The target is a ClpX-type ZB domain-containing protein from a Phycisphaerae bacterium, and the sequence here may be just one domain of it. Its binding site combines a short stretch of strand with neighbouring loops and helices, mixing hydrophobic and charged side chains.

Target sequence: MHRPGSDPQDMQPTDFLCDFCERPWSERTPFIEGHHGSCICGDCLSLAIVERRGGGTASSGSCTMCLEHREDLRWRSPRRDASICDRCIDQATTVFGKDRSIDWSPPAA

The starting binder is an antibody Fv: VH: EVQLVESGGGLVQPGGSLRLSCAASGFTFSFAAMHWVRQAPGKGLEWVGAIILYSGATNYADSVKGRFTISADTSKNTAYLQMNSLRAEDTAVYYCARVSHASSFGPFSYWGQGTLVTVSS VL: DIQMTQSPSSLSASVGDRVTITCRASQVIDDYLAWYQQKPGKAPKLLIYAADRLQSGVPSRFSGSGSGTDFTLTISSLQPEDFATYYCQQRRSNRWTFGQGTKVEIK

Backbone model:
């Protein structure tokens, strides 16, 4: 999501916030961007992976990252009204694993 | 594997136009930014501009603003640099660079091999 | 906008030497700094991000330090393959400004 007061015609790097925890982007905090400027940071993705192992939450809304409205289990942020579906968790995990500029690993089983 | 391939460079007269392409492959998401960076012969690197692929939002260096336009075709995972009103000082190797598989911000981790643009009478 | 000034513009050193390159920003950029290596006829290669984080696959003889306005790239034991030009880049603003470059020549 975009920081309140940001200029959509001149976005600075720190104007992008994690939809799940509101942390601004930084070079030390990897982000995955989804549809319409949605973002999940590496820490929130790690939490989603861990909490998904204990079972997700059924959802009637859309995934924050892909905007798809599907009958699937979601991870919901404990801090904001945001959720991420299994497919987006898997895609984001794959993307971080391929990104050579990011020192992120999925949490241990 | 991630690959970036620039094309469309060549010789053009001052005041002319040229369109460069940057085709990306091996990416899982197509929502990241694409950057253009140029290097005049024997000179350093100069950032030219960027597009956020999912929104089409763009920004440009002051040296090219109003003359250069960046666009993208997300179905082809390709960014374009339309260069108009070319000047001799625009002579450079033009690189495309990408931050990440799915982030608009971060270091430039992926670079193409560049395409030469020569602006000469 | 943020100007980036590198020192020195060029240097010559022997294999095994410790080499230090500095970069100064015209305003505070915290740790929003990257270092790139470019060999003749090749695209730049990312070495360091976030001022001190080594990119995957980069030899451990490369290190970065600094925050705020003053930054240093260090090569602890120069190797023949380190003949290149090195660029810093600020990443605090969306203008992504590069330094002018430092050419490292092997004696």
């Amino acid at each position: 999501m975009h920081r309140p007061g940001s200029d959509p015609q001149d976005m600075q790097p720190t104007d992008f916030l994690c939809d799940f925890c509101e942390r601004p982007w930084s070079e030390r905090t990897p982000f995955i961007e989804g549809h319409h400027g949605s973002c999940i940071c590496g820490d929130c993705l790690s939490l989603a992976i861990v909490e998904r192992r204990g079972g997700g939450t059924a959802s009637s809304g859309s995934c924050t990252m892909c905007l798809e409205h599907r009958e699937d289990l979601r991870w919901r942020s404990p801090r904001r009204d945001a959720s991420i579906c299994d497919r987006c968790i898997d895609q984001a995990t794959t993307v971080f694993g391929k990104d050579r500029s990011i020192d992120w690993s999925p949490p241990a089983a | 594997e991630v690959q970036l391939v620039e094309s469309g460079g060549g010789l053009v007269q001052p005041g002319g136009s040229l369109r460069l392409s940057c085709a990306a492959s091996g990416f899982t998401f197509s929502f990241a930014a694409m950057h253009w960076v140029r290097q005049a012969p024997g000179k350093g690197l100069e950032w030219v501009g960027a597009i956020i692929l999912y929104s089409g939002a763009t920004n440009y260096a002051d040296s090219v603003k109003g003359r250069f336009t960046i666009s993208a075709d997300t179905s082809k995972n390709t960014a374009y640099l339309q260069m108009n009103s070319l000047r001799a000082e625009d002579t450079a190797v033009y690189y495309c660079a990408r931050v990440s598989h799915a982030s608009s911000f971060g270091p430039f981790s992926y670079w193409g091999q560049g395409t030469l643009v020569t602006v000469s009478s | 906008d943020i100007q980036m000034t590198q020192s020195p513009s060029s240097l010559s050193a022997s294999v095994g030497d410790r080499v230090t390159i500095t970069c100064r920003a015209s305003q505070v950029i915290d740790d929003y700094l990257a270092w790139y290596q470019q060999k003749p006829g090749k695209a730049p290669k990312l070495l360091i991000y976030a001022a001190d984080r080594l990119q995957s696959g980069v030899p451990s003889r490369f290190s970065g330090s600094g925050s705020g306005t003053d930054f240093t790239l260090t090569i602890s034991s120069l190797q023949p393959e380190d003949f290149a030009t090195y660029y810093c880049q600020q990443r605090r603003s969306n203008r992504w400004t590069f330094g002018q470059g430092t050419k490292v020549e092997i004696k």

Binder residues are prefixed H: (heavy chain) or L: (light chain) and numbered sequentially along each chain, while unprefixed residues belong to the target. All structures and outcomes here are computed predictions, not measurements. Each variant is compared with the template, the best design so far, which changes only when a variant beats it.

## Variant 1

H:Ser100→Gly removes a CDR-H3 hydroxyl that hydrogen-bonds to Asp99. The prediction leaves the binder about as potent as the template. Glycine only grazes Asp99, so that bond seems to contribute little.

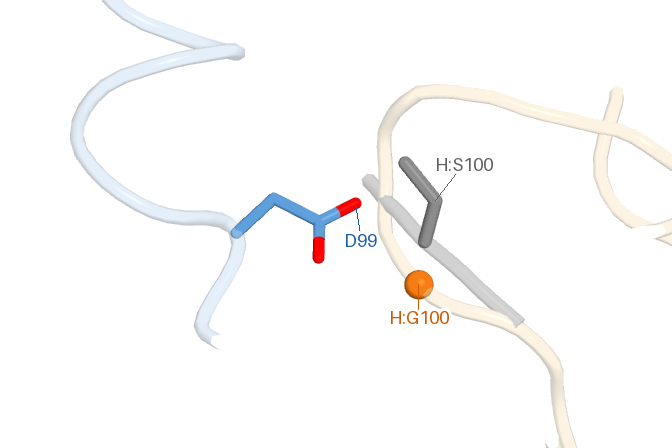
H:Ser100→Gly beside Asp99, with the old side chain gray, the new one orange and target residues blue. Throughout, dashed lines are the polar contacts of just the one model drawn; the description keeps to bonds found in a majority of the models.

## Variant 2

In H:Ser103→Asp + H:Tyr110→His + L:Ala50→Val, the serine lightly touches Trp25, Phe31 and Glu33, and the tyrosine brushes Lys98 to Arg100. The alanine sits against Glu27 and Arg28. Together the mutations produce a large loss in predicted binding.

H:Asp103 hydrogen-bonds to Trp25, H:His110 has no steady contact, and L:Val50 stays against Glu27 and Arg28. However, H:Ala102 and H:Ser104 lose their backbone hydrogen bonds to Glu33. A new carboxylate near Glu33 may displace the loop, though no mutation is isolated.

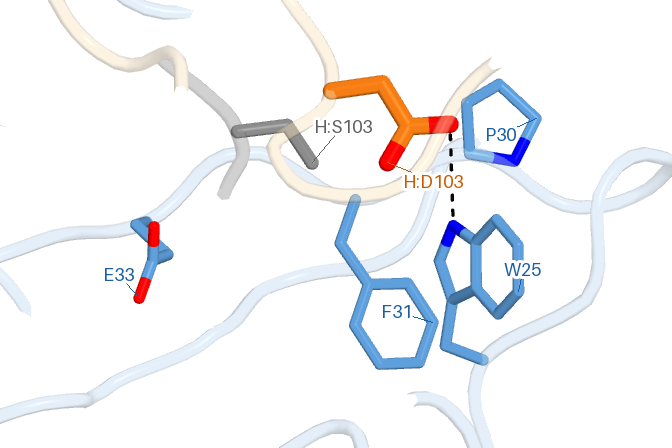
H:Ser103→Asp with Trp25, Pro30, Phe31 and Glu33.

## Variant 3

H:Phe105→Val shrinks the CDR-H3 residue resting on the hydrophobic patch of Pro13, Phe16 and Trp25. The binder carrying it outperforms the template in predicted binding and becomes the new template.

Valine reaches the same patch, and the backbone of L:Ala50 gains a hydrogen bond to Glu27. A compact side chain probably lets the surrounding loops settle more comfortably.

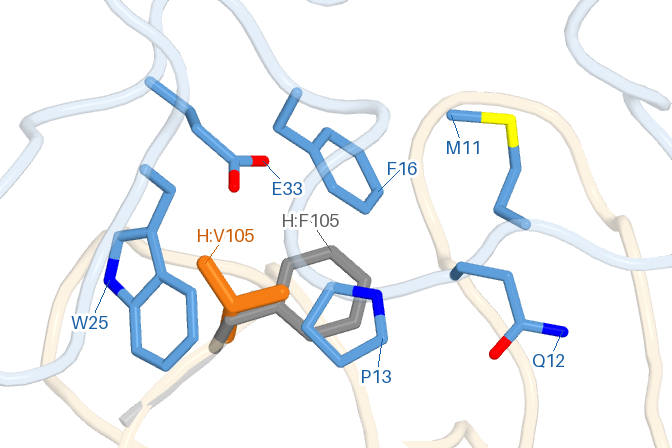
H:Phe105→Val with Pro13, Phe16, Trp25 and nearby target residues.

## Variant 4

L:Gln55→Ile replaces a CDR-L2 residue that lies against Arg100 and Ser101 and hydrogen-bonds to the Ser101 backbone. The variant is predicted to associate about as readily as the template. Isoleucine touches the same residues without the bond, suggesting that simple contact suffices here.

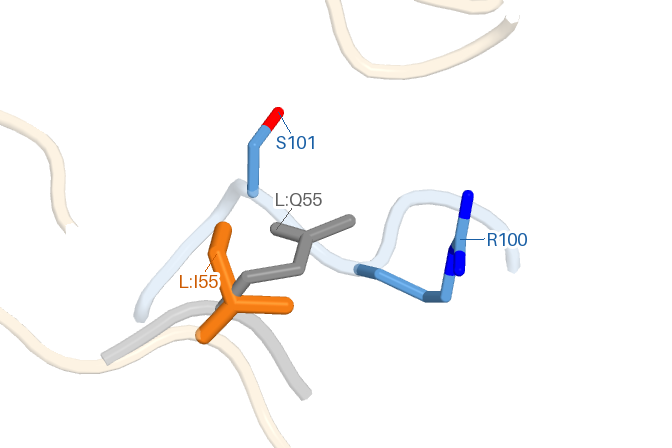
L:Gln55→Ile with Arg100 and Ser101.

## Variant 5

L:Tyr32→Thr + L:Asp52→Trp + L:Trp96→Ser involves every light-chain CDR. The tyrosine covers Thr14 and Trp25 to Glu27, the aspartate forms a salt bridge with Arg28, and the tryptophan rests on Pro13. After these mutations, predicted affinity is lower.

L:Thr32 reaches only Glu27, L:Trp52 merely brushes Arg28, and L:Ser96 loses steady contact. Giving up both aromatic surfaces and a charge pair plausibly explains the drop, but their shares cannot be separated.

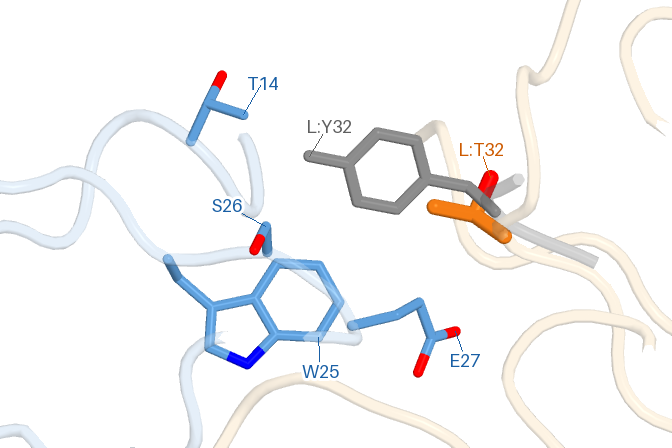
L:Tyr32→Thr with Thr14, Trp25, Ser26 and Glu27.

## Variant 6

L:Arg91→Val removes a CDR-L3 salt bridge to Glu27. In terms of predicted binding, it is neither a gain nor a loss. Valine still touches Glu27, and a new hydrogen bond from the L:Leu33 backbone to that glutamate may compensate.

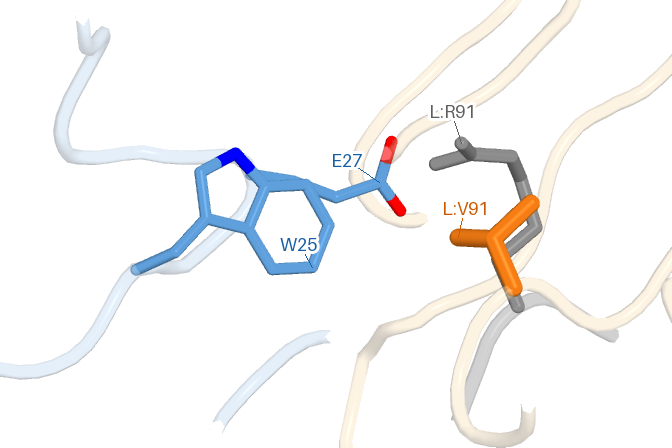
L:Arg91→Val with Trp25 and Glu27.

## Variant 7

In H:Tyr54→Arg + H:His101→Gly + L:Tyr32→Phe, the CDR-H2 tyrosine contacts His2, His36 and Gly37. The histidine lies against Lys98 and Asp99, and the CDR-L1 tyrosine covers Thr14 and Trp25 to Glu27. The prediction makes this binder more potent, so all three mutations join the template.

H:Arg54 only skims Gly34, H:Gly101 keeps the backbone hydrogen bond to Asp99, and L:Phe32 retains most of the ring contacts. H:Tyr110 now leans on Asp99 and hydrogen-bonds to it. Removing the histidine may let CDR-H3 reseat, though any of the mutations could be responsible.

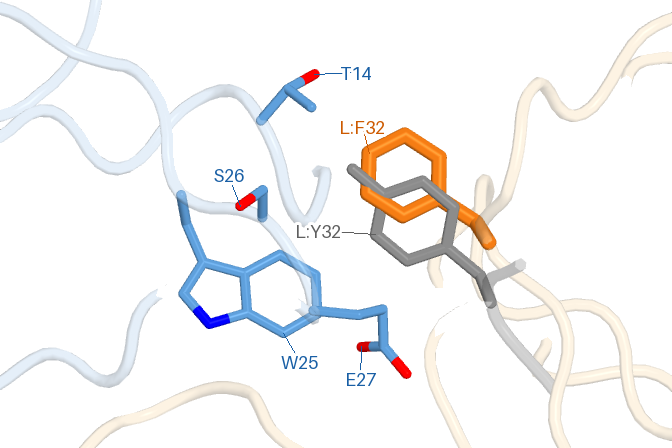
L:Tyr32→Phe with Thr14, Trp25, Ser26 and Glu27.

## Variant 8

H:Ile52→Val trims a CDR-H2 residue that just reaches Phe16. It produces no net change in computed binding. Valine has no steady target contact, so the original touch was probably unimportant.

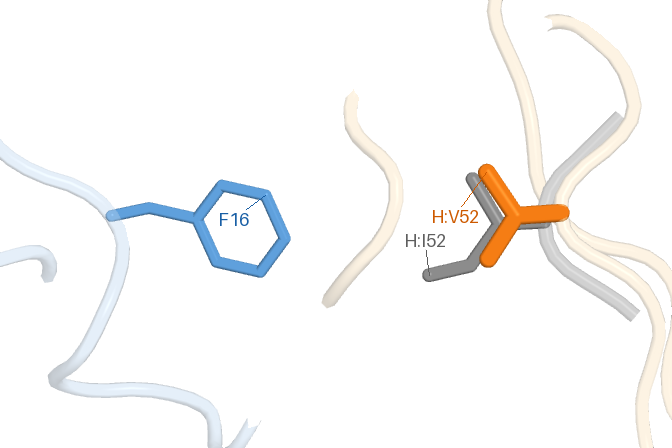
H:Ile52→Val near Phe16.

## Variant 9

H:Ser100→Gly + L:Ser93→Val + L:Arg95→Ser alters both CDR3 loops. H:Ser100 now hydrogen-bonds to Ser101 and touches Ile102, L:Ser93 skims Gln12 and Pro13, and L:Arg95 pairs with Asp10. This binder roughly matches the template in predicted binding.

The glycine and valine make only faint contact, and L:Ser95 makes no steady contact. The Asp10 salt bridge looks dispensable, although a new bond from H:Arg54 to the Gly34 backbone may offset its loss.

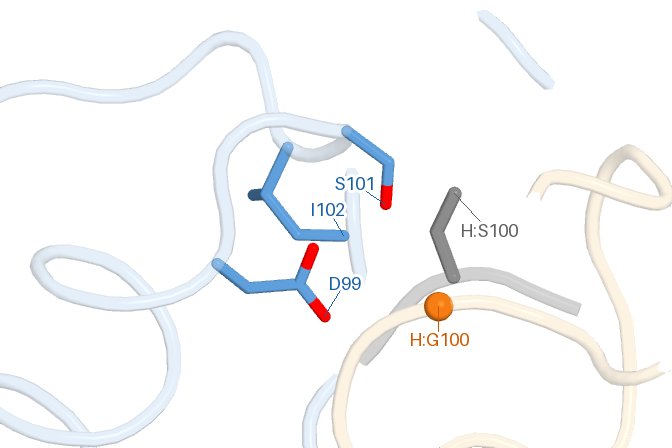
H:Ser100→Gly with Asp99, Ser101 and Ile102.

## Variant 10

H:Leu53→Pro + H:Ser100→Gly + L:Ser93→Val combines the same two serine replacements with a change to a CDR-H2 leucine that has no steady target contact. The variant is expected to associate about as readily as the template.

Proline also stays off the target, and the glycine and valine again touch it only lightly. L:Asn94 loosens its hold on Gln12 and L:Arg95 loses Asp10, while L:Ala50 gains a backbone bond to Glu27, so the shifts may cancel.

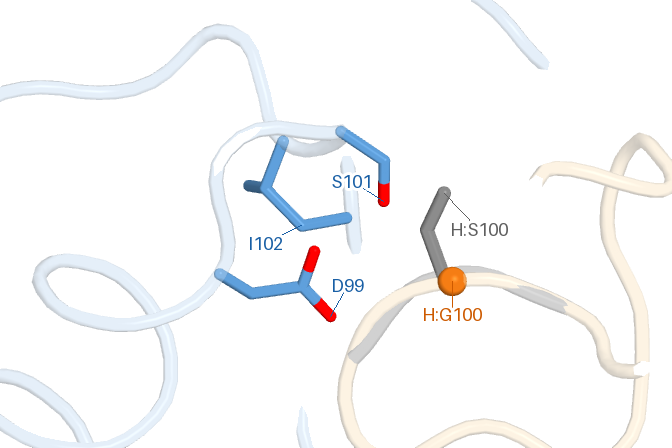
H:Ser100→Gly and the target's Asp99, Ser101 and Ile102.

## Variant 11

In H:Ile52→Ser + H:Leu53→Pro + H:Ser100→Gly, the isoleucine grazes Phe16, the leucine is off the interface, and the serine contacts Ser101 and Ile102. With these mutations, predicted affinity is higher, and all three are carried forward.

None of the new residues makes firm contact, but neighbouring H:Arg54 now lies against Gly34 and hydrogen-bonds to its backbone. Serine and proline may reshape CDR-H2 to place the arginine better. That bond also appears in variant 9 without a gain, so it is unlikely to be the whole explanation.

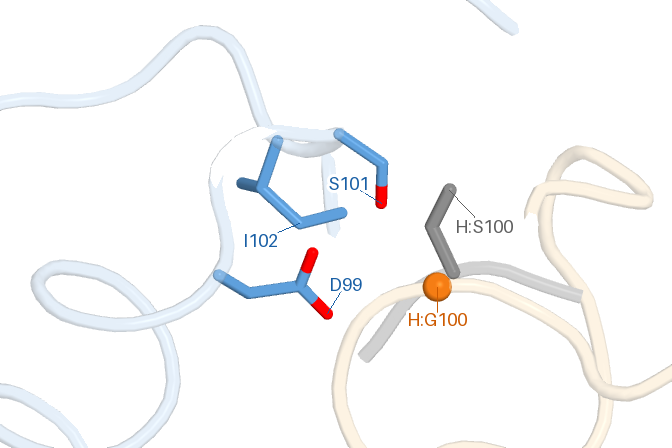
H:Ser100→Gly shown against Asp99, Ser101 and Ile102.

## Variant 12

In H:Gly100→Ser + H:Ser103→Thr + L:Phe32→Asn, the glycine skims Asp99, Ser101 and Ile102, and the serine touches Phe31. The phenylalanine spans Thr14 and Trp25 to Glu27. For predicted binding, the combination is a step backward.

H:Ser100 regains its earlier contacts and H:Thr103 adds a hydrogen bond to Glu33, but L:Asn32 scarcely reaches Glu27. H:Arg54 also loses its Gly34 bond. The missing ring is a reasonable suspect, as in variant 5, though neither variant isolates it.

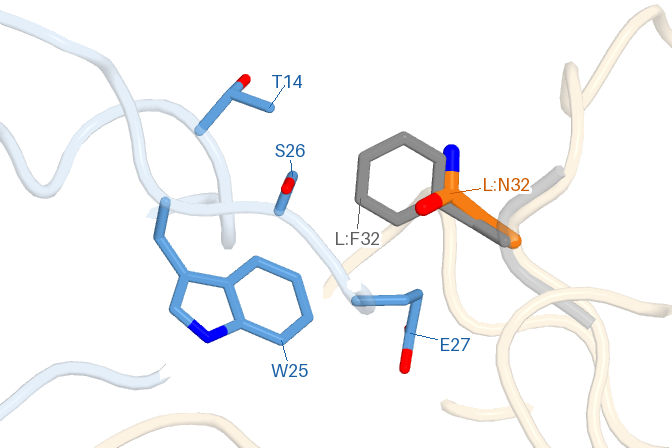
L:Phe32→Asn with Thr14, Trp25, Ser26 and Glu27.

## Variant 13

L:Asn94→His replaces a CDR-L3 residue that nestles against Met11 and Gln12, hydrogen-bonding to Asp10, Gln12 and the Met11 backbone. This single mutation renders the binder far less potent in the prediction.

Histidine keeps the bonds to Asp10 and Gln12 but loses Met11 and the close fit against Gln12. Contacts to Asp10, Phe31 and Gly34 from other residues go too. The ring probably cannot reproduce the small amide's geometry along this loop.

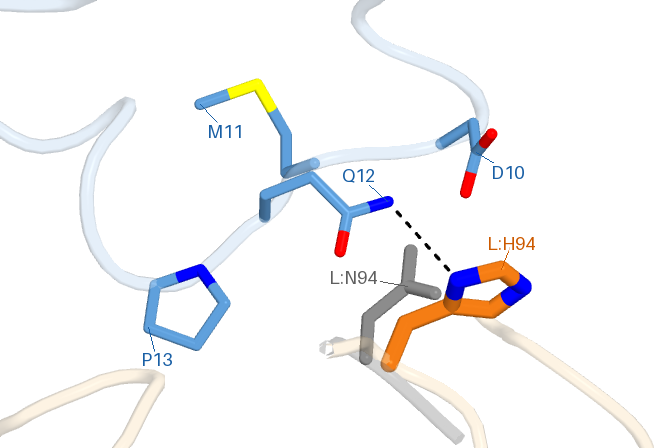
L:Asn94→His with Asp10, Met11, Gln12 and Pro13.

## Variant 14

In H:Val105→Met + L:Gln55→His + L:Ser93→Val, the valine sits on Pro13, Phe16 and Trp25, the glutamine touches Ser101, and the serine brushes Gln12 and Pro13. Introduced together, the mutations produce a loss in computed binding.

Methionine additionally reaches Met11, while the other two keep their predecessors' contacts. L:Phe32 and L:Arg92 both lose Thr14, and H:Ser103 leaves Phe31. The longer side chain may push its neighbours away, which would fit variant 3, but it is not tested alone.

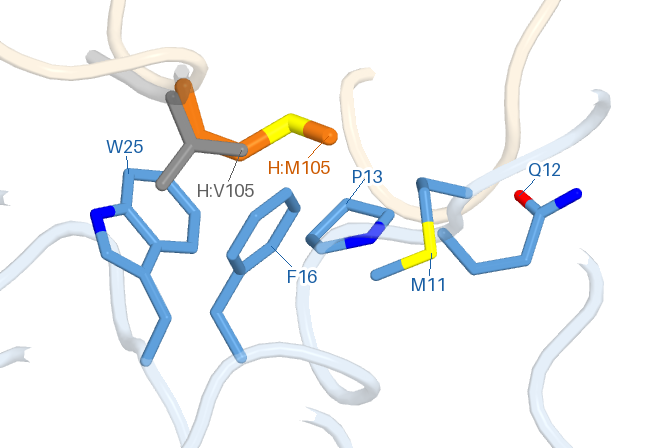
H:Val105→Met with Met11, Gln12, Pro13, Phe16 and Trp25.

## Variant 15

H:Ser103→Trp puts a large ring system where a small CDR-H3 residue touches Phe31. The resulting binder falls far short of the template in predicted binding.

Tryptophan contacts Phe16, Trp25, Phe31, Glu33 and Cys39, yet H:Ser104 loses Phe16 and its backbone bond to Glu33. The bulk likely levers the loop out of position. That bond also disappears in variant 2, another large loss.

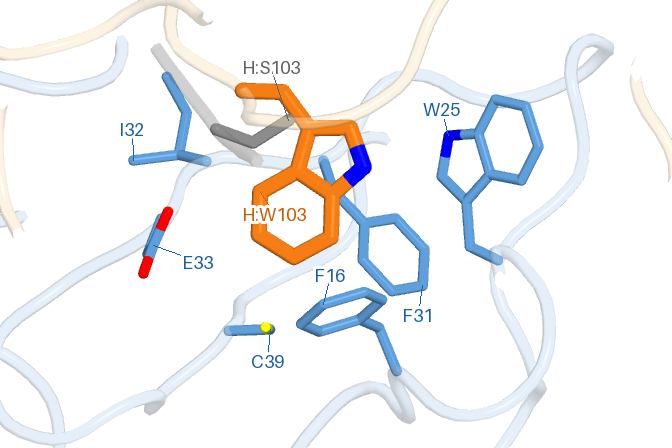
H:Ser103→Trp with Phe16, Trp25, Phe31, Ile32, Glu33 and Cys39.

## What this target wants

The best design is variant 11, which is predicted to bind far better than the start and has a confidently modelled interface. It carries H:Ile52→Ser + H:Leu53→Pro + H:Tyr54→Arg + H:Ser100→Gly + H:His101→Gly + H:Phe105→Val + L:Tyr32→Phe.

Final sequence: VH: EVQLVESGGGLVQPGGSLRLSCAASGFTFSFAAMHWVRQAPGKGLEWVGAISPRSGATNYADSVKGRFTISADTSKNTAYLQMNSLRAEDTAVYYCARVGGASSVGPFSYWGQGTLVTVSS VL: DIQMTQSPSSLSASVGDRVTITCRASQVIDDFLAWYQQKPGKAPKLLIYAADRLQSGVPSRFSGSGSGTDFTLTISSLQPEDFATYYCQQRRSNRWTFGQGTKVEIK

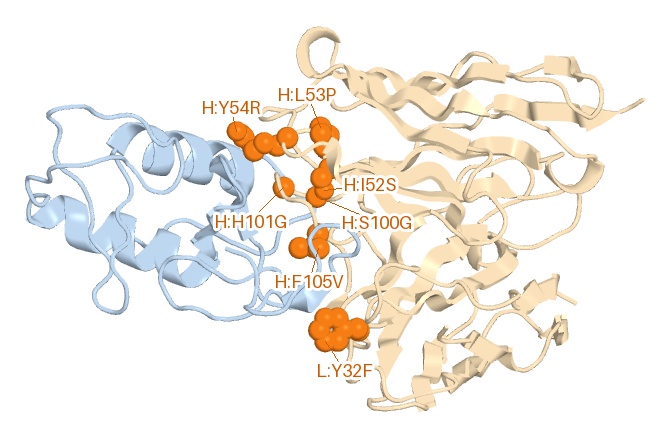
The whole final complex, with the target pale blue, the binder pale orange and side chains that differ from the start as orange spheres.

The predictions favor a compact CDR-H3, with H:Ala102 and H:Ser104 bonded through their backbones to Glu33, serine at H:103, and valine at H:105 on Pro13, Phe16 and Trp25. In the light chain, they favor asparagine at L:94 along Asp10 to Gln12 and, less certainly, an aromatic ring at L:32 over Thr14 and Trp25 to Glu27. The glycines at H:100 and H:101 and the Ser-Pro-Arg stretch in CDR-H2 are supported only in combination.

L:Gln55 and the salt bridges from L:Arg91 and L:Arg95 look negotiable. The acidic residues around Arg28 and L:Trp96 on Pro13 remain in the best design, but none is tested alone. The predictions argue most clearly against tryptophan at H:103 and histidine at L:94, and more tentatively against an acid at H:103 or a long side chain at H:105. Extra contact from one residue appears to be a poor trade when it dislodges its neighbours.